The surface covered by this nanobody was a mostly helical face of an HPt domain-containing protein from Pseudomonadota. Leucine, valine and aromatic side chains lay there among polar and charged ones, with a short loop joining two of the helices. Nothing was measured at the bench: the structures and the effect of each substitution were all computed.

Target sequence: MSESSINRKRSDFCNLEYLLVNLGRNQAAAERLIHLFLEGAPTLCARLETAAAQGDLPALKDALHDIRSSCVLFSGHRCLDQARKIEELVREQLLEASSGKAAPNWPSMSAPLILCIQCMATELADFLSDREG

Starting nanobody: QVQLQESGGGLVQAGGSLRLSCAAAGRTDDVLAMGWFRQAPGKEREFVGTMLRSTGFTYYADSVKGRFIISRDNAKNTVYLQMNSLKPEDTAVYYCAAGRRISRNDESYAYWGQGTQVTVSS

Predicted structure:
């Protein structure tokens, strides 16, 4: 695989080589997935932001699950690691809410992840511009 | 830690239709994709189609595109394979598979059903 040797700087937040291999290098299918993500990402980020502002742990868990699915799809390891960190804290809060530990500041923790998802979206949008053909 | 239970196989005449079901149970949080494969006697297992659970996105092998439809019922953790315009060449054991990534490659799926026989007679 040589995805990193072509344009390393444009793959800081995603990597499309595994997606392409998994789809039998079907360019149109990969582009459909990218379009679907780009269309849904603002709503997904809004879901995370709202859940964080409300301290709504089930909603946080659901939004983070969907964010993780997108990160795995596009091999977005930076964003995946951030999502997993928040998921672990949500899990801990759900299991031992009365252990005397103060709840995390969910908005402060979620804001970097939202920025990370936006960076991933930018790289994917750039990919579509370069690959129109 | 994920169990897949398939149903709906059987005998059908060419040109007919059949719907397979695959219910997932157990620890399904990391099941992000569910797919269908088939294996005819004396042949290698081949990809039929797959679905990304979060969005419902589907991707099919060329040999079944336009005839087979994957759908889902998230409340039941179930994926379906609607098979239309069946041909004798569709005769095979059909397997449901589940994994962490959408893929046509069977190695990407960690969990497998027992298989269900579909026989298409002329």
């Amino acid at each position: 695989m040589s995805e990193s040797s072509i344009n390393r700087k444009r793959s800081d937040f995603c990597n499309l080589e595994y997606l392409l291999v998994n789809l039998g290098r079907n360019q149109a299918a990969a582009e459909r997935l990218i379009h679907l993500f780009l269309e849904g990402a603002p709503t997904l980020c809004a879901r995370l932001e709202t859940a964080a502002a409300q301290g709504d742990l089930p909603a946080l868990k659901d939004a983070l699950h969907d964010i993780r699915s997108s990160c795995v799809l596009f091999s977005g390891h930076r964003c995946l690691d951030q999502a997993r960190k928040i998921e672990e804290l949500v899990r801990e809060q759900l299991l031992e809410a009365s252990s005397g530990k103060a709840a995390p500041n969910w908005p402060s923790m979620s804001a970097p992840l939202i920025l990370c998802i936006q960076c991933m979206a930018t790289e994917l949008a750039d990919f579509l511009s370069d690959r129109e053909g | 830690q994920v169990q897949l239970q398939e149903s709906g196989g059987g005998l059908v005449q060419a040109g007919g239709s059949l719907r397979l079901s695959c219910a997932a149970a157990g620890r399904t949080d990391d099941v992000l994709a569910m797919g269908w494969f088939r294996q005819a006697p004396g042949k290698e297992r081949e990809f039929v189609g797959t679905m990304l659970r979060s969005t419902g996105f589907t991707y099919y092998a060329d040999s079944v595109k336009g005839r087979f439809i994957i759908s889902r019922d998230n409340a039941k953790n179930t994926v379906y394979l609607q098979m239309n315009s069946l041909k004798p060449e569709d005769t095979a054991v059909y397997y449901c598979a589940a994994g962490r990534r959408i893929s046509r490659n069977d190695e990407s799926y960690a969990y497998w059903g027992q298989g269900t026989q579909v026989t298409v007679s002329s």

Residues are numbered sequentially along each chain, not by an antibody scheme. At the outset, the binder's CDR1 lay against the target helix running from His65 to Val72, CDR2 reached from that helix across to target Leu23, and CDR3 met target Asn22 and Val72. Each mutant was made from the best design up to that point, its parent.

The D29E+F57D+T58F+Y59W mutant's predicted grip on the target was far looser than the parent's. In the parent, binder Phe57 rested against target Arg32 and Leu33, while binder Tyr59 lay among target Leu23, Asn26 and Ala29 and hydrogen-bonded to the Leu23 backbone. Binder Asp29 made a backbone hydrogen bond with target His65, and binder Thr58 only grazed target Arg32. The mutant could not be placed reliably. A carboxylate in place of the Phe57 ring was a plausible culprit, but the four substitutions could not be separated.

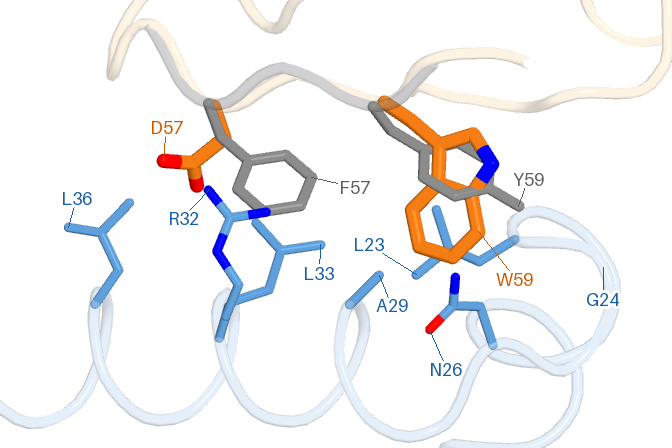
Y59W and F57D laid onto the parent's pose near target Leu23, Asn26, Arg32 and Leu33, with old side chains gray, new ones orange and target residues blue. These views use one predicted model apiece and draw its polar contacts as dashes; some don't hold up in repeat predictions, and the text doesn't count them.

There was reason to expect that R104Y made binding much weaker. Arg104, in the binder's CDR3, had formed a backbone-to-backbone hydrogen bond with target Asn22, and with tyrosine no dependable pose emerged. Tyrosine has the same backbone groups, so that contact alone did not explain the loss.

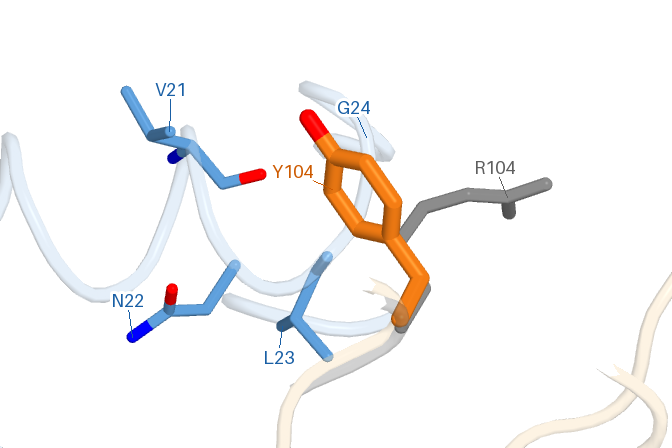
R104Y superimposed on the parent's pose, beside target Val21, Asn22, Leu23 and Gly24.

Against the target, the F57Y mutant was predicted to perform far worse than the parent. The substitution added only a hydroxyl to the CDR2 ring lying on target Arg32 and Leu33, yet the binder's position became uncertain. The site may have had no room for that group, or no partner to repay the cost of stripping away its water.

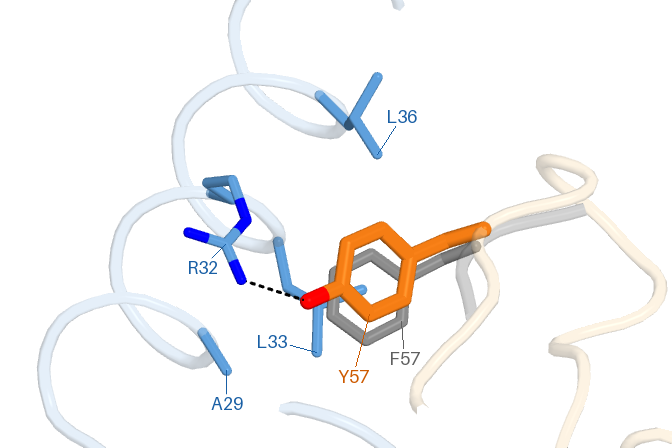
F57Y with target Ala29, Arg32, Leu33 and Leu36.

With S103E, modelled binding appeared greatly diminished. The binder's Ser103 had nestled against target Asn22 and hydrogen-bonded to it, whereas the mutant gave no trustworthy complex. Glutamate is longer and charged, and probably could not reproduce such a short-range contact.

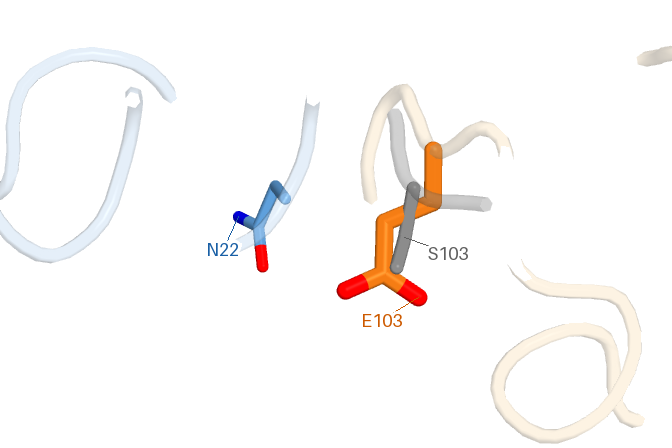
S103E beside target Asn22.

Put simply, Y59G was predicted to make the binder stick much less tightly. Glycine removed both the ring that lay against target Leu23, Asn26 and Ala29 and the hydroxyl available to the Leu23 backbone. No clear binding mode remained, suggesting that this tyrosine anchored CDR2 beside the target's loop.

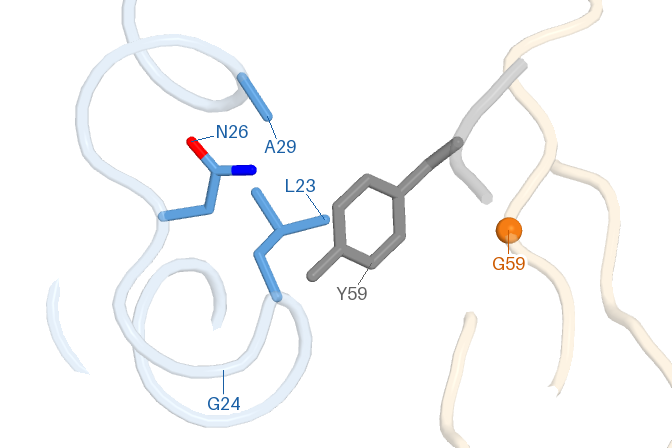
Y59G with target Leu23, Gly24, Asn26 and Ala29.

The binder with R104W came out as a weaker predicted hit than the parent. The drop was less severe than with tyrosine, but the pose was again too doubtful to show whether the backbone bond to target Asn22 survived. Perhaps an aromatic side chain here disturbed the shape of CDR3, or the arginine's charge mattered.

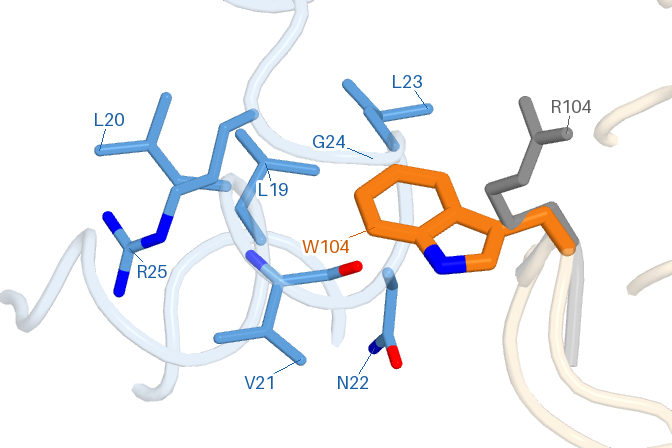
R104W laid onto the parent's pose, along the target stretch from Leu19 to Arg25.

The computed grip of the D30E+F57W+R101M+N105S mutant was far looser than before. In the parent, binder Asp30 formed a salt bridge with target Arg68, binder Arg101 leaned on target Val72, and binder Asn105 brushed target Val21 and Asn22. The new contacts could not be read with confidence. Glutamate kept the charge at position 30 but changed its reach, and tryptophan may have been too large for the Phe57 site, though neither could be singled out.

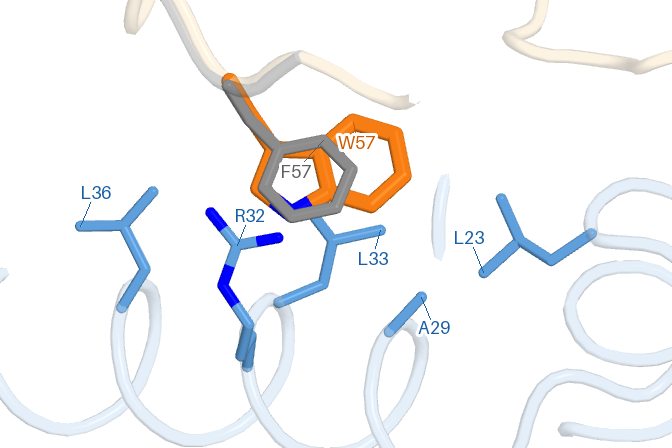
F57W overlaid on the parent's pose, among target Leu23, Ala29, Arg32, Leu33 and Leu36.

D30V+L32I+S54H+S103R was expected to make binding much weaker. It removed the charge that paired with target Arg68 and reshaped binder Leu32, which had sat on target Ser69 and Val72. It also put large side chains in place of binder Ser54 and Ser103, the hydrogen-bond partners of target Ser69 and Asn22, respectively. The mutant found no convincing placement, and any of these changes could have contributed.

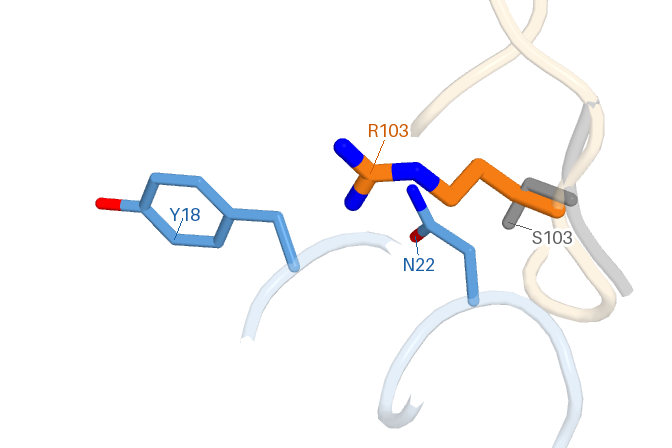
S103R laid onto the parent's pose, near target Tyr18 and Asn22.

The R101D mutant performed better than the parent in the predictions. Where the binder's arginine had leaned on target Val72, the aspartate lay against target Tyr18 and hydrogen-bonded to it. A short carboxylate is a good acceptor for a tyrosine hydroxyl, and that pairing was probably worth more than an arginine beside a valine. This mutant became the parent.

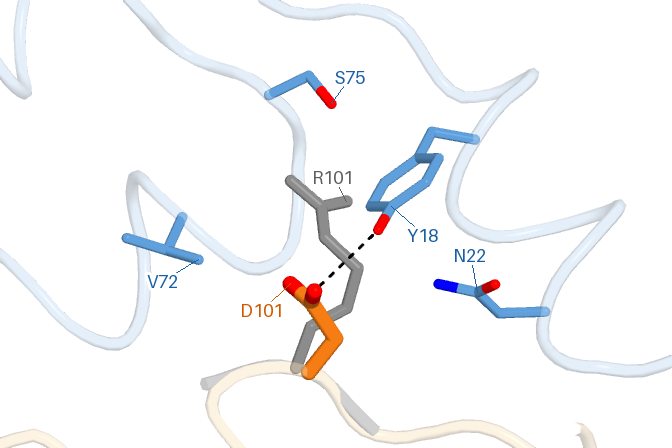
R101D with target Tyr18, Asn22, Val72 and Ser75.

In the presence of S103T, predicted binding appeared essentially unaffected. Threonine kept serine's packing and hydrogen bond with target Asn22 and added a bond to that residue's backbone. Elsewhere, binder Phe57 gained contact with target Ala29, while binder Ser54 lost its hydrogen bond to target Ser69. The gains and the loss may have cancelled, and serine was retained.

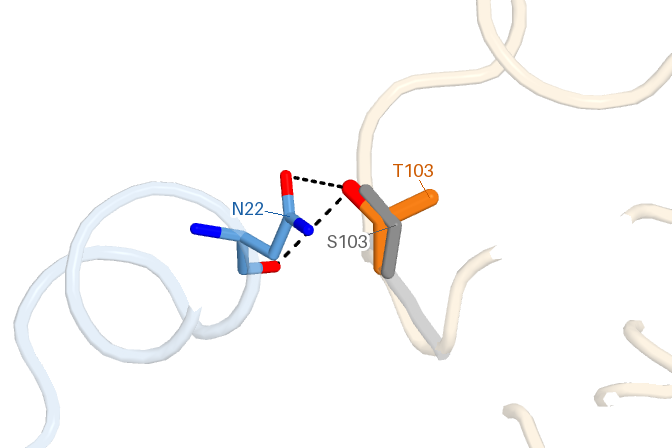
S103T beside target Asn22.

S103G, as modelled, made the binder stick less tightly. Glycine scarcely reached target Asn22, against which serine had both packed and hydrogen-bonded, and the bond from binder Ser54 to target Ser69 also disappeared. Taken with the glutamate and threonine results, this suggested that a small hydroxyl-bearing side chain suited position 103.

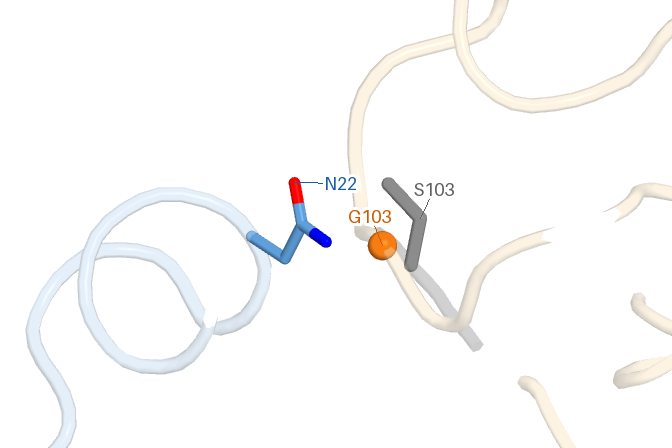
S103G next to target Asn22.

The binder carrying L32F was a far stronger predicted hit than the parent. The CDR1 leucine had covered target Ser69 and Val72, and phenylalanine kept both while extending to target His65 and Arg68. The broad, flat ring presumably fitted across neighbouring turns of the helix more fully. Binder Arg100 also came against target Val72, although binder Ser103 lost its hydrogen bond to target Asn22, so that bond was evidently dispensable here. L32F was carried forward alongside R101D.

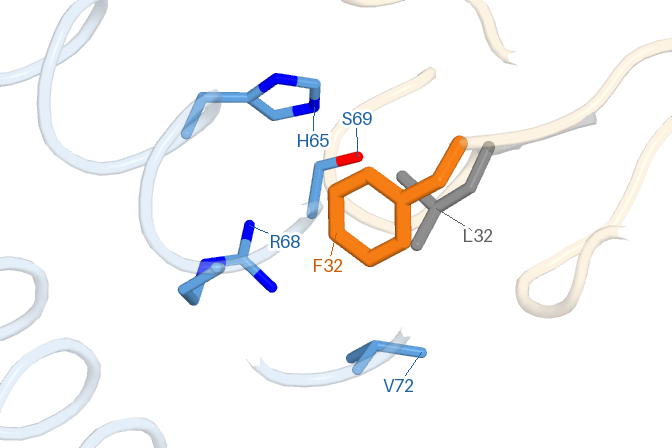
L32F with target His65, Arg68, Ser69 and Val72.

For F32W+R53K+F57S+S103N, the predicted grip was far looser than the parent's. Binder Phe32 had spanned target His65 to Val72, and binder Phe57 had covered target Ala29, Arg32 and Leu33. Binder Ser103 had rested on target Asn22, while binder Arg53 had no lasting partner. The mutant's pose was unresolved. Enlarging one ring and deleting the other could each have been costly, but neither was tested alone.

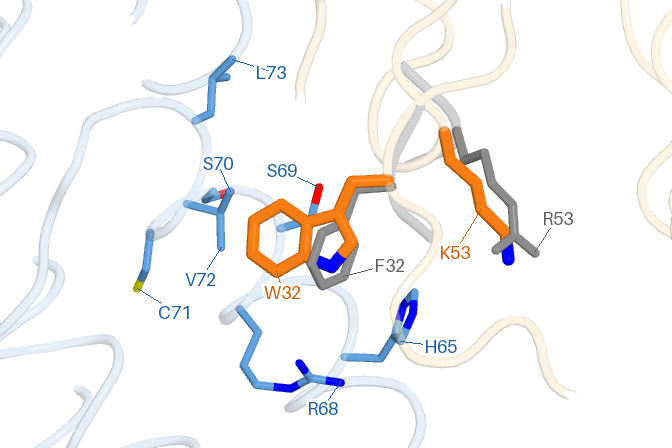
F32W and R53K superimposed on the parent's pose, near target His65, Arg68, Ser69, Val72 and Leu73.

There was reason to expect stronger binding from R53L+T55L+R100E+I102L. Binder Leu55 reached target Phe37 as well as Leu36, which the threonine had already touched, and binder Leu102 settled on target Leu73, which the isoleucine had only skimmed. Binder Glu100 gave up most of the arginine's contact with target Val72, but the change removed a positive charge close to target Arg84. Position 53 still made no consistent contact. Binder Leu52 and Ser54 gained packing against target Leu73 and Asp66, respectively. Better hydrophobic coverage and less charge repulsion were both plausible causes, and all four substitutions passed into the parent without any being individually credited.

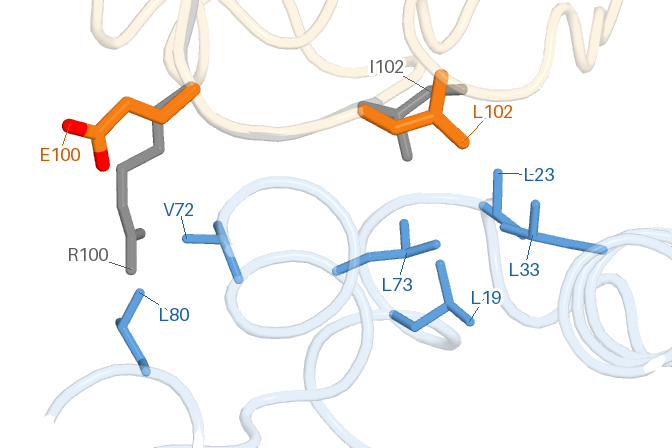
I102L and R100E with target Leu19, Leu23, Leu33, Val72, Leu73 and Leu80.

Against the target, the S108Y mutant was computed to perform on par with the parent. The CDR3 serine had only a glancing contact with target Asn22, whereas tyrosine lay against both target Tyr18 and Asn22. The contacts did not explain why this extra packing brought no clear benefit, and the substitution was not kept.

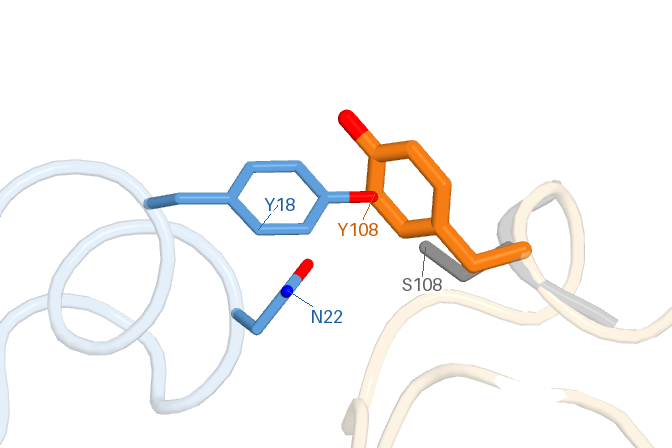
S108Y with target Tyr18 and Asn22.

The best design overall was therefore L32F+R53L+T55L+R100E+R101D+I102L. It had a confidently modelled interface and was predicted to bind far better than the starting nanobody.

Final sequence: QVQLQESGGGLVQAGGSLRLSCAAAGRTDDVFAMGWFRQAPGKEREFVGTMLLSLGFTYYADSVKGRFIISRDNAKNTVYLQMNSLKPEDTAVYYCAAGEDLSRNDESYAYWGQGTQVTVSS

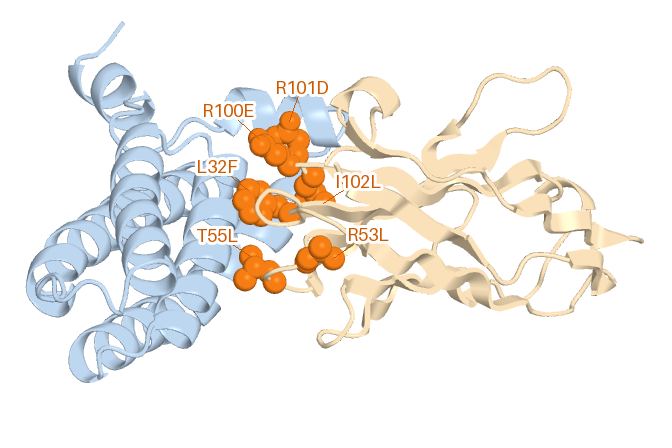
The whole final complex, with the target pale blue, the binder pale orange and the side chains that differ from the start as orange spheres.

Taken together, the predictions favored three aromatic side chains on the binder: Phe32 across the target helix from His65 to Val72, Phe57 on target Ala29, Arg32, Leu33 and Leu36, and Tyr59 hydrogen-bonding to target Leu23 and Asn26. Leucines at binder positions 52, 55 and 102 covered target Leu36, Phe37 and Leu73, although their separate contributions were untested. Among polar contacts, the predictions favored aspartate at binder position 101 for target Tyr18, and serine or threonine at 103 for target Asn22. The best design also kept binder Asp29 and Asp30 against target His65 and Arg68, binder Ser54 bonded to target Ser69, and the backbone of binder Arg104 paired with that of target Asn22.

The changes to avoid, by the same predictions, were adding a hydroxyl to binder Phe57, stripping the side chain from Tyr59, placing glutamate or glycine at 103, and placing tyrosine or tryptophan at 104. Other replacements of Phe57, and a positive charge near target Arg84, also looked unfavorable, though that evidence came only from combined substitutions.